The site on Cas2, a CRISPR-associated endoribonuclease from Sulfurimonadaceae, poses a mixed chemical problem. It presents backbone groups that need hydrogen-bond partners, aromatic and aliphatic surfaces that can be buried, and polar side chains that give up their water only at a cost. Here an 89-residue minibinder must accommodate them all in one pose.

Target sequence: MLKRYLITYDIPLSKRRTKVHDLLQGYGFRVNDSVFEITVAASQIETLTAKLEALIKPKDDSVRIYSLCLSCAKVAFALGKEPTPFEAQDTQI

Starting binder: SIEEEREAFLREMRREARRIRREARRRGLSKRELRRRLARLARRLARKYEVKLPAPPNINEGEGPMQVPAELTRGGRTIRMNIIIPLNQ

Predicted starting complex, target first:
Amino acid sequence: MLKRYLITYDIPLSKRRTKVHDLLQGYGFRVNDSVFEITVAASQIETLTAKLEALIKPKDDSVRIYSLCLSCAKVAFALGKEPTPFEAQDTQI
Amino acid sequence: SIEEEREAFLREMRREARRIRREARRRGLSKRELRRRLARLARRLARKYEVKLPAPPNINEGEGPMQVPAELTRGGRTIRMNIIIPLNQ
């Protein structure tokens, strides 16, 4: 079962921020400098969280993970030049 | 159309992934080797269909399905796909 997350982070040190960015690119799409729209199998959110935890320095960094239901994601909208939130098509092969 | 190209790409991915998973079960391949083969498939088909993979497929993901975020761009329009490849089917 696929789960949808919005992941935001505030990581002042650019070296760690780049590592978090590169990690998250394997799970979804960046929509802002520090915001990713993530879709993962339910069995993998704990693995992703553990990887994020290993990359950050808790004293300096923060990561927020918001869980969204499918129906909530479908009605999300954006203003301005931004694409529709969660526009990526989920496809199980 | 871009939609037809997306569907052709996904159809071939699904067919070939099923073949690779069947072979892996028959030969008793490890999940790491199965991930490696699926990653090569994803990269090969991405090249064939001019699909961008923002990150290389990760073969060290442990027990879960392989994820392959992918982008298809034609004429300034981009379709984003979250491709999930189960290892146990």
């Amino acid at each position: 079962m696929l789960k949808r997350y919005l992941i935001t982070y505030d990581i002042p040190l650019s070296k760690r921020r780049t590592k978090v960015h590169d990690l998250l690119q394997g799970y979804g799409f960046r929509v802002n400098d520090s915001v990713f729209e993530i879709t993962v199998a339910a069995s993998q959110i704990e693995t992703l969280t553990a990887k994020l935890e290993a990359l950050i320095k808790p004293k300096d960094d923060s990561v927020r993970i918001y869980s969204l239901c499918l129906s909530c994601a479908k009605v999300a909208f954006a203003l301005g030049k931004e694409p529709t939130p969660f526009e990526a098509q989920d496809t199980q092969i | 159309s871009i939609e037809e190209e997306r569907e052709a790409f996904l159809r071939e991915m699904r067919r070939e992934a099923r073949r690779i998973r069947r072979e892996a079960r028959r030969r008793g391949l490890s999940k790491r080797e199965l991930r490696r083969r699926l990653a090569r498939l994803a990269r090969r088909l991405a090249r064939k269909y001019e699909v961008k993979l923002p990150a290389p497929p990760n073969i060290n993901e442990g027990e879960g399905p392989m994820q392959v975020p992918a982008e298809l761009t034609r004429g300034g329009r981009t379709i984003r796909m979250n491709i999930i490849i189960p290892l146990n089917q």

Every structure and every effect on binding described here is computed, and none is measured.

At the start, the binder's second strand pairs with the target's C-terminal strand, Gln89 to Ile93, which the binder's first helix also touches. The binder's first strand and the loop before it lie against target Gln25 to Phe29 and reach target Thr39, Ala41, Gln44 and Lys51. Each variant is made from the running best, initially this design.

## Variant 1: R6T, L10F, E61I

Together, R6T, L10F and E61I appear inconsequential for predicted binding. In the binder's helix, Thr6 loses arginine's hydrogen bond to target Gln89, while Phe10 reaches target Ile93 as well as Thr91. In the loop, Ile61 gives up a hydrogen bond to target Tyr27 and a salt bridge to target Lys51, but binder Asn58 now bonds to that tyrosine. Gains may offset losses, and the starting design stays.

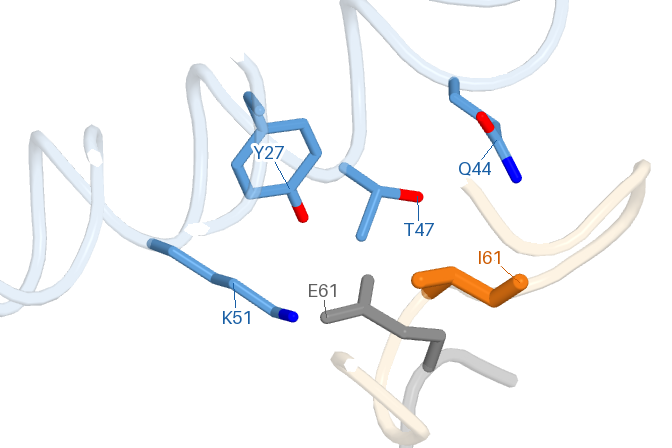
E61I beside target Tyr27, Gln44, Thr47 and Lys51, with the old side chain gray, the new one orange and target residues blue. Here and below, any dashes link polar atoms that lie close in one sampled model; the text goes by what most predictions agree on, which may be fewer bonds.

## Variant 2: R21K, Q67L, P69N

For R21K, Q67L and P69N, predicted affinity registers as flat. Helix residue Lys21 gains a hydrogen bond to the backbone of target Ile93. On the binder's first strand, Leu67 trades a hydrogen bond to target Thr39 for packing against target Val40 and Gln44, while Asn69 keeps target Phe29 but leaves Gly26 and Tyr27. None is carried forward.

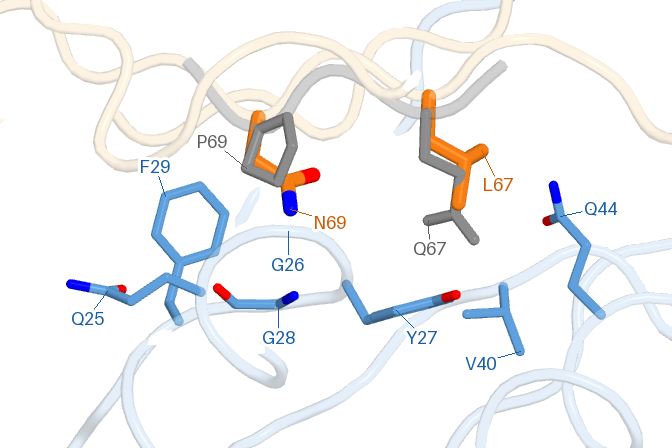
P69N and Q67L with target Gln25 to Phe29, Val40 and Gln44.

## Variant 3: N60Q, G64N

The call for N60Q with G64N is that predicted binding is up. Binder loop residue Asn60 has no steady partner, whereas glutamine, one methylene longer, bonds to the backbone of target Gly26 and rests on Tyr27. Binder Asn64, like glycine, only grazes the target, but neighbouring Glu63 now engages target Tyr27 and Gln44. A better-seated loop is a plausible cause, though neither substitution is isolated. Both enter the running best.

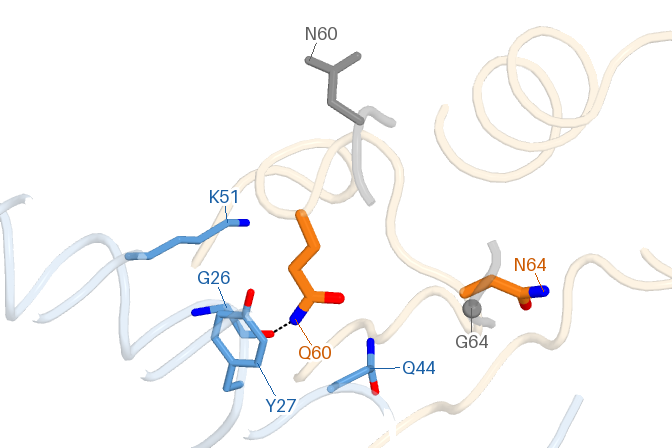
N60Q and G64N near target Gly26, Tyr27, Gln44 and Lys51, with the earlier binder overlaid on the variant's pose.

## Variant 4: I59L, I83K

With the running best as the baseline, I59L with I83K sharply lowers predicted affinity. Beforehand, binder Ile59 touches target Gly26 from the loop, and binder Ile83 meets target Ile93 from the second strand. The variant has no reliable bound arrangement, so it is only an inference that lysine's charge disrupts the nonpolar pair. Neither substitution is kept.

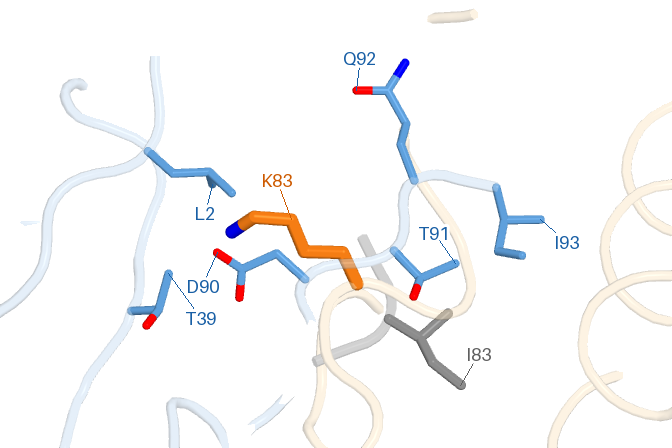
I83K with target Leu2, Thr39 and Asp90 to Ile93, the variant overlaid on the earlier design's pose.

## Variant 5: P54D, E63K

If P54D and E63K are built into the binder's loop, the target is expected to find it a far looser partner. Binder Pro54 lies against target Gln25, while Glu63 bonds to target Tyr27 and Gln44 and pairs with Lys51. Reversing the charge could turn that attraction into repulsion, and removing proline could loosen the loop, but no dependable pose emerges to show either. The running best stands.

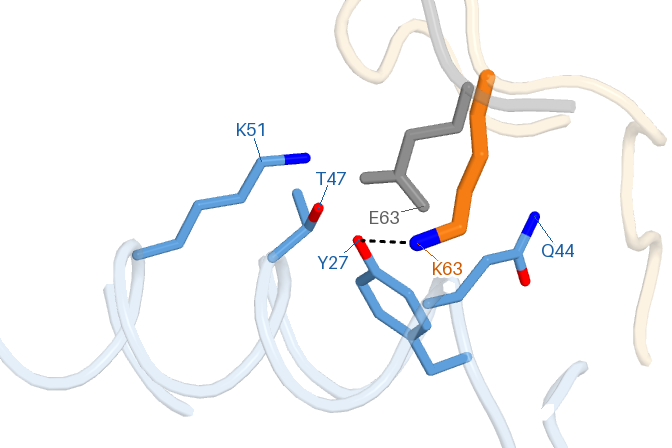
E63K with target Tyr27, Gln44, Thr47 and Lys51.

## Variant 6: P54H, R80I, I85R

The P54H, R80I, I85R form of the binder is predicted to grip the target far less tightly. The original residues contact target Gln25, Phe29 with Ala88, and Ile93, respectively. Again a charge replaces an isoleucine beside target Ile93, which may be costly, but the variant cannot be placed with confidence and the three effects cannot be separated. All are discarded.

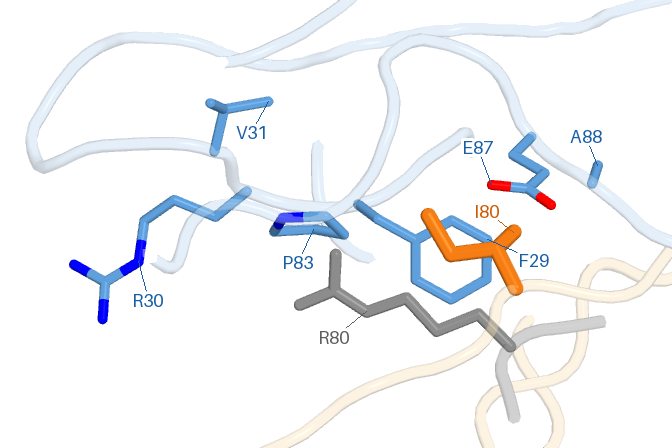
R80I with target Phe29 to Val31, Pro83, Glu87 and Ala88.

## Variant 7: R21F, I84V

R21F with I84V appears to matter little for computed binding. Binder Phe21 loses arginine's hydrogen bond to the backbone of target Ile93, and the binder's own Gln89 supplies one instead. On the second strand, the smaller Val84 still touches target Leu2 and preserves the backbone pairing, which may explain the tolerance. The running best is unchanged.

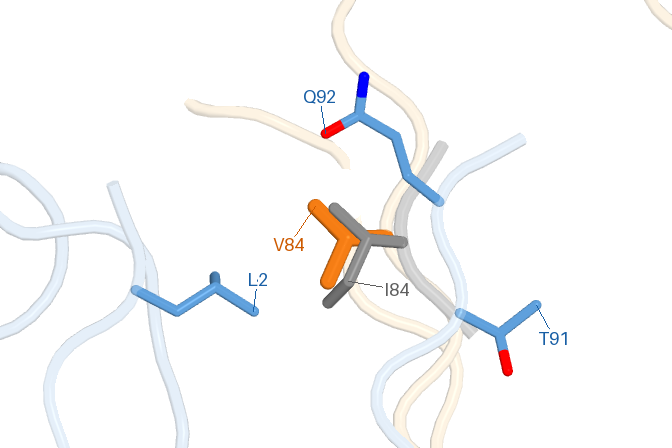
I84V with target Leu2, Thr91 and Gln92.

## Variant 8: I84F

For I84F alone, predicted affinity registers a rise. Binder Phe84 retains the contact with target Leu2 and the backbone bonds to Thr91 and Ile93, and its ring extends to target Thr39 and Val40. The larger side chain probably covers surface that isoleucine cannot reach, at no cost to strand pairing. It joins the running best.

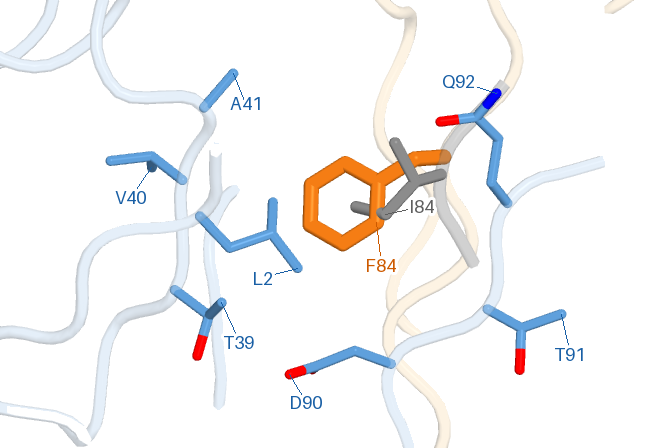
I84F with target Leu2, Thr39 to Ala41 and Asp90 to Gln92.

## Variant 9: P69V, R80K

The verdict on P69V with R80K is that modelled binding is up. Binder Val69 adds target Gly28 to proline's contacts with Gly26, Tyr27 and Phe29, and its branched side chain generally suits a strand. Binder Lys80 keeps arginine's contacts and adds a salt bridge to target Glu87. Either could drive the gain, which comes despite binder Leu10 leaving target Thr91 and binder Glu63 losing its bond to target Gln44. Both are carried forward.

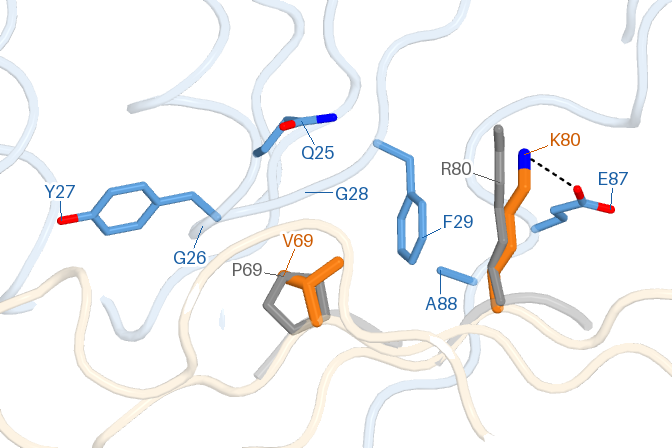
R80K and P69V with target Gln25 to Phe29, Glu87 and Ala88.

## Variant 10: P54L, I59L, P86D

Relative to the running best, P54L, I59L and P86D raise predicted affinity. Binder Leu54 reaches the ring of target Phe29, where proline only skims Gln25. Binder Leu59 contacts target Leu23, as isoleucine does by this stage. Binder Asp86 exchanges packing on target Gln92 for a backbone hydrogen bond with Ile93, plausibly because it has the amide hydrogen that proline lacks.

The two contacts lost in variant 9 return, and binder Ile79 meets target Gln89. All three substitutions are kept. The presence of I59L here points suspicion at I83K in variant 4, although the backgrounds differ.

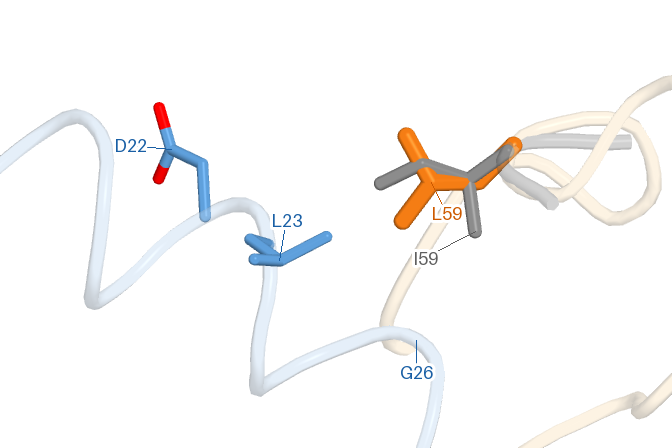
I59L with target Asp22, Leu23 and Gly26.

## Variant 11: E63D, Q67P

With E63D and Q67P engineered in, the binder is expected to be a looser partner. Its shorter Asp63 holds target Tyr27 and Lys51 but no longer reaches Gln44 or Thr47. Its Pro67 still touches target Tyr27 but lacks glutamine's hydrogen bonds to the backbones of Tyr27 and Thr39. The thinner polar network probably contributes, and neither change is retained.

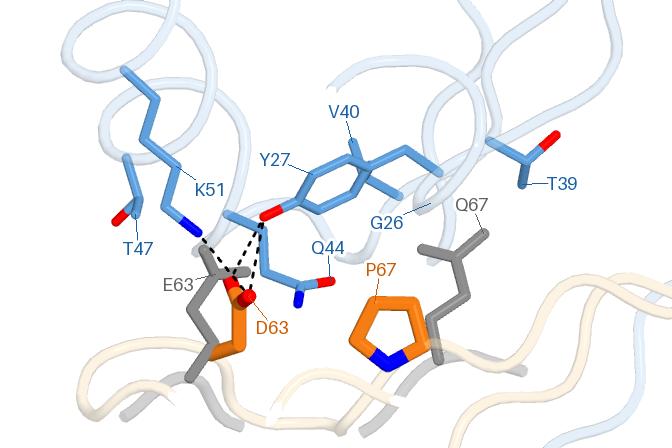
E63D and Q67P with target Tyr27, Thr39, Gln44, Thr47 and Lys51.

## Variant 12: P65H

The P65H form is modelled as gripping the target much less tightly. Local contacts do not explain this, since binder His65 still touches target Ala41 and bonds to Gln44. Nearby, however, binder Glu63 loses its hydrogen bond to target Tyr27 and its salt bridge to Lys51, while binder Asn58 and Gln60 find new hydrogen bonds. Proline may hold the loop in a more favorable shape, and it stays.

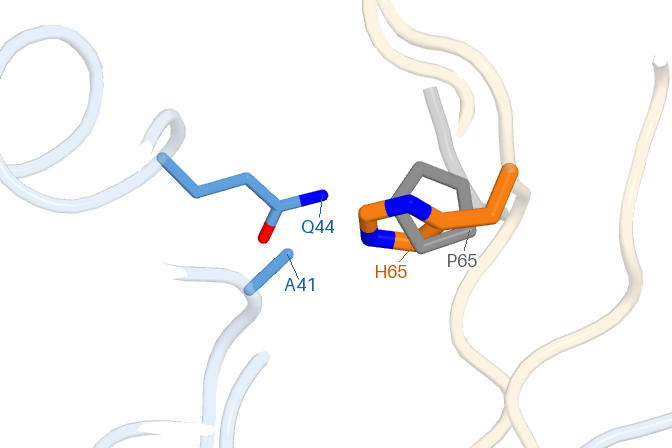
P65H with target Ala41 and Gln44.

## Variant 13: V69A

V69A appears detrimental to predicted binding. Binder Val69 covers target Gly26 to Phe29, a stretch that alanine's methyl group scarcely reaches. Binder Glu71 also loses contact with target Phe29. Because the two target glycines offer no side chains, the binder probably has to supply the bulk here. Valine is retained.

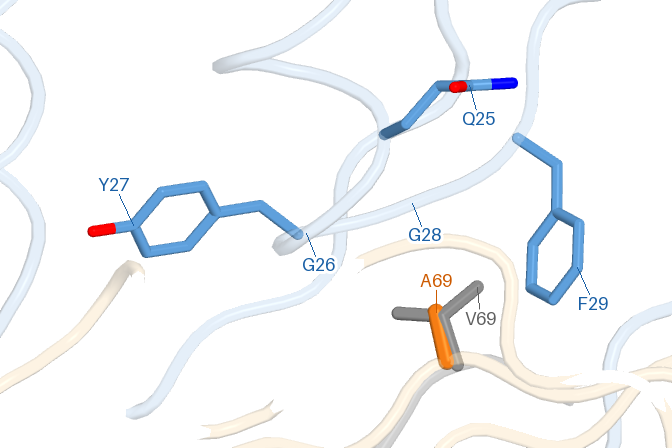
V69A with target Gln25 to Phe29.

## Variant 14: L10R

For L10R, computed affinity registers a fall. Binder Arg10 hydrogen-bonds to target Thr91 in place of leucine's packing, and binder Arg6 and Ile79 stop packing against target Gln89. The new bond, which competes with water, apparently does not repay these losses. Leu10 remains in the running best.

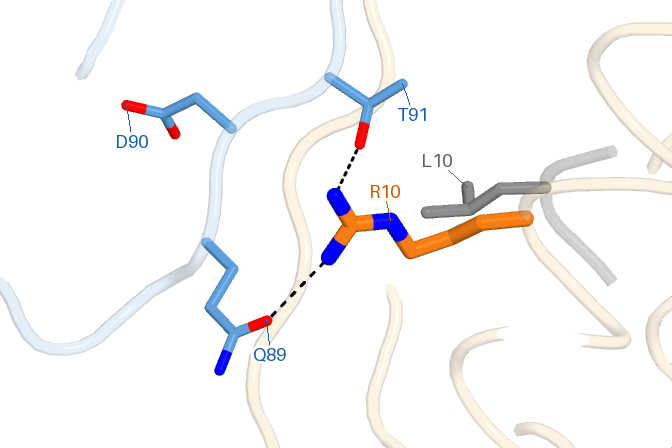
L10R with target Gln89, Asp90 and Thr91.

## Variant 15: E71F, I79Q, I83Y

The call for E71F, I79Q and I83Y is that predicted binding is far down. Binder Phe71 touches target Phe29 as glutamate does, Gln79 loses isoleucine's contact with target Gln89, and Tyr83 spans target Thr91 as well as Ile93. Binder Arg6 also releases target Gln89. Weaker support for that end of the target strand may matter, but with gains elsewhere the contacts do not clearly explain so large a drop. None is kept.

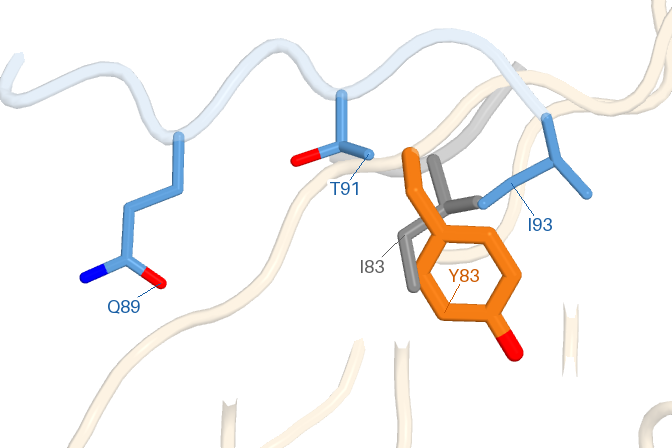
I83Y with target Gln89, Thr91 and Ile93.

## Variant 16: L10F, Q60H, A70Y

Against the running best, L10F, Q60H and A70Y lower predicted affinity. Binder His60 shifts its hydrogen bond from the backbone of target Gly26 to that of Leu23 and adds one to Lys51. Binder Tyr70, like alanine, hardly meets the target. Meanwhile binder Phe10 largely withdraws from target Thr91, and binder Met13, Leu59 and Val69 each lose a packing partner. These losses may outweigh the histidine's gains, and the variant is set aside.

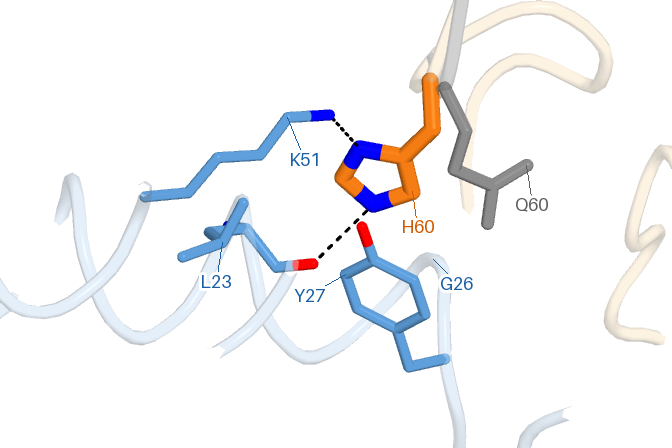
Q60H with target Leu23, Gly26, Tyr27 and Lys51.

## Variant 17: M13F, V69A

If M13F and V69A are introduced, the target is predicted to find the binder a much looser partner. Helix residue Phe13 contacts target Ile93 as methionine does, but binder Arg14 loses its bond to the backbone of target Gln92. Binder Ala69 again falls short of the target surface. The drop exceeds that for V69A alone, suggesting an added cost from the ring. Neither is adopted.

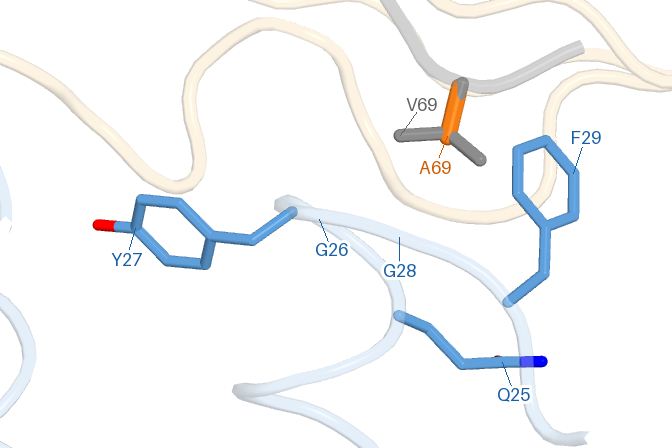
V69A beside target Gln25 to Phe29.

## Variant 18: L10F, R21Q, V69A

The L10F, R21Q, V69A form is expected to hold the target far less tightly. Binder position 21 remains marginal, Phe10 only brushes target Thr91, and Ala69 gives up valine's close packing. Weakening two separate patches may compound the cost. L10F passes without a net penalty in variant 1, so its effect may depend on context. The running best stands.

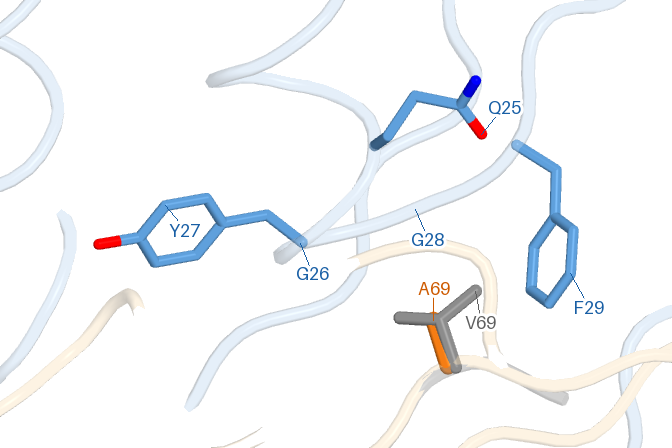
V69A and the target segment from Gln25 to Phe29.

## The resulting design

The overall best is variant 10, which carries P54L, I59L, N60Q, G64N, P69V, R80K, I84F and P86D. It is predicted to bind far better than the starting design, with a confidently modelled interface.

Final binder: SIEEEREAFLREMRREARRIRREARRRGLSKRELRRRLARLARRLARKYEVKLLAPPNLQEGENPMQVVAELTRGGRTIKMNIFIDLNQ

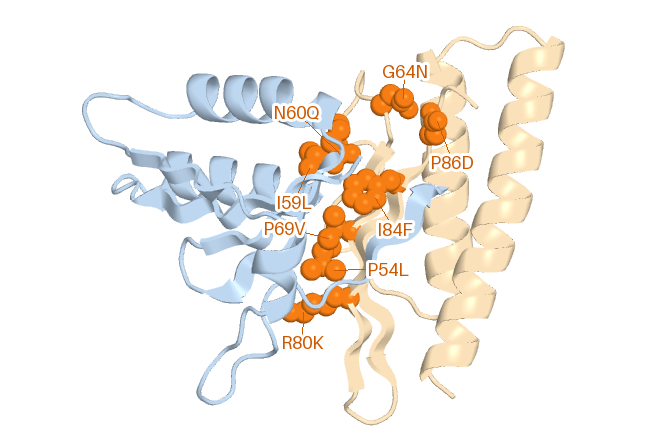
The whole final complex, with the target pale blue, the binder pale orange and side chains that differ from the start as orange spheres.

## What this target asks of a binder

Along the target's C-terminal strand, the predictions favor backbone pairing through binder positions 80, 82, 84 and 86, flanked by nonpolar Leu10, Met13, Ile79, Ile83 and Ile85. Single substitutions give the firmest guidance on binder side chains: phenylalanine over isoleucine at 84, valine over alanine at 69, leucine over arginine at 10, and proline over histidine at 65.

Around target Tyr27, the predictions favor polar side chains with enough reach, namely binder Gln60, Glu63 and Gln67. They also favor binder Leu54 against target Phe29 and binder Lys80 beside target Glu87, although all these preferences rest on combined substitutions.

The changes to avoid, by the same predictions, are trimming binder position 69 to alanine and trading the packing at 10 or the rigidity at 65 for a side-chain hydrogen bond. With less certainty, they also argue against shortening Glu63 or reversing its charge, and against positive charges at binder positions 83 and 85, beside target Ile93.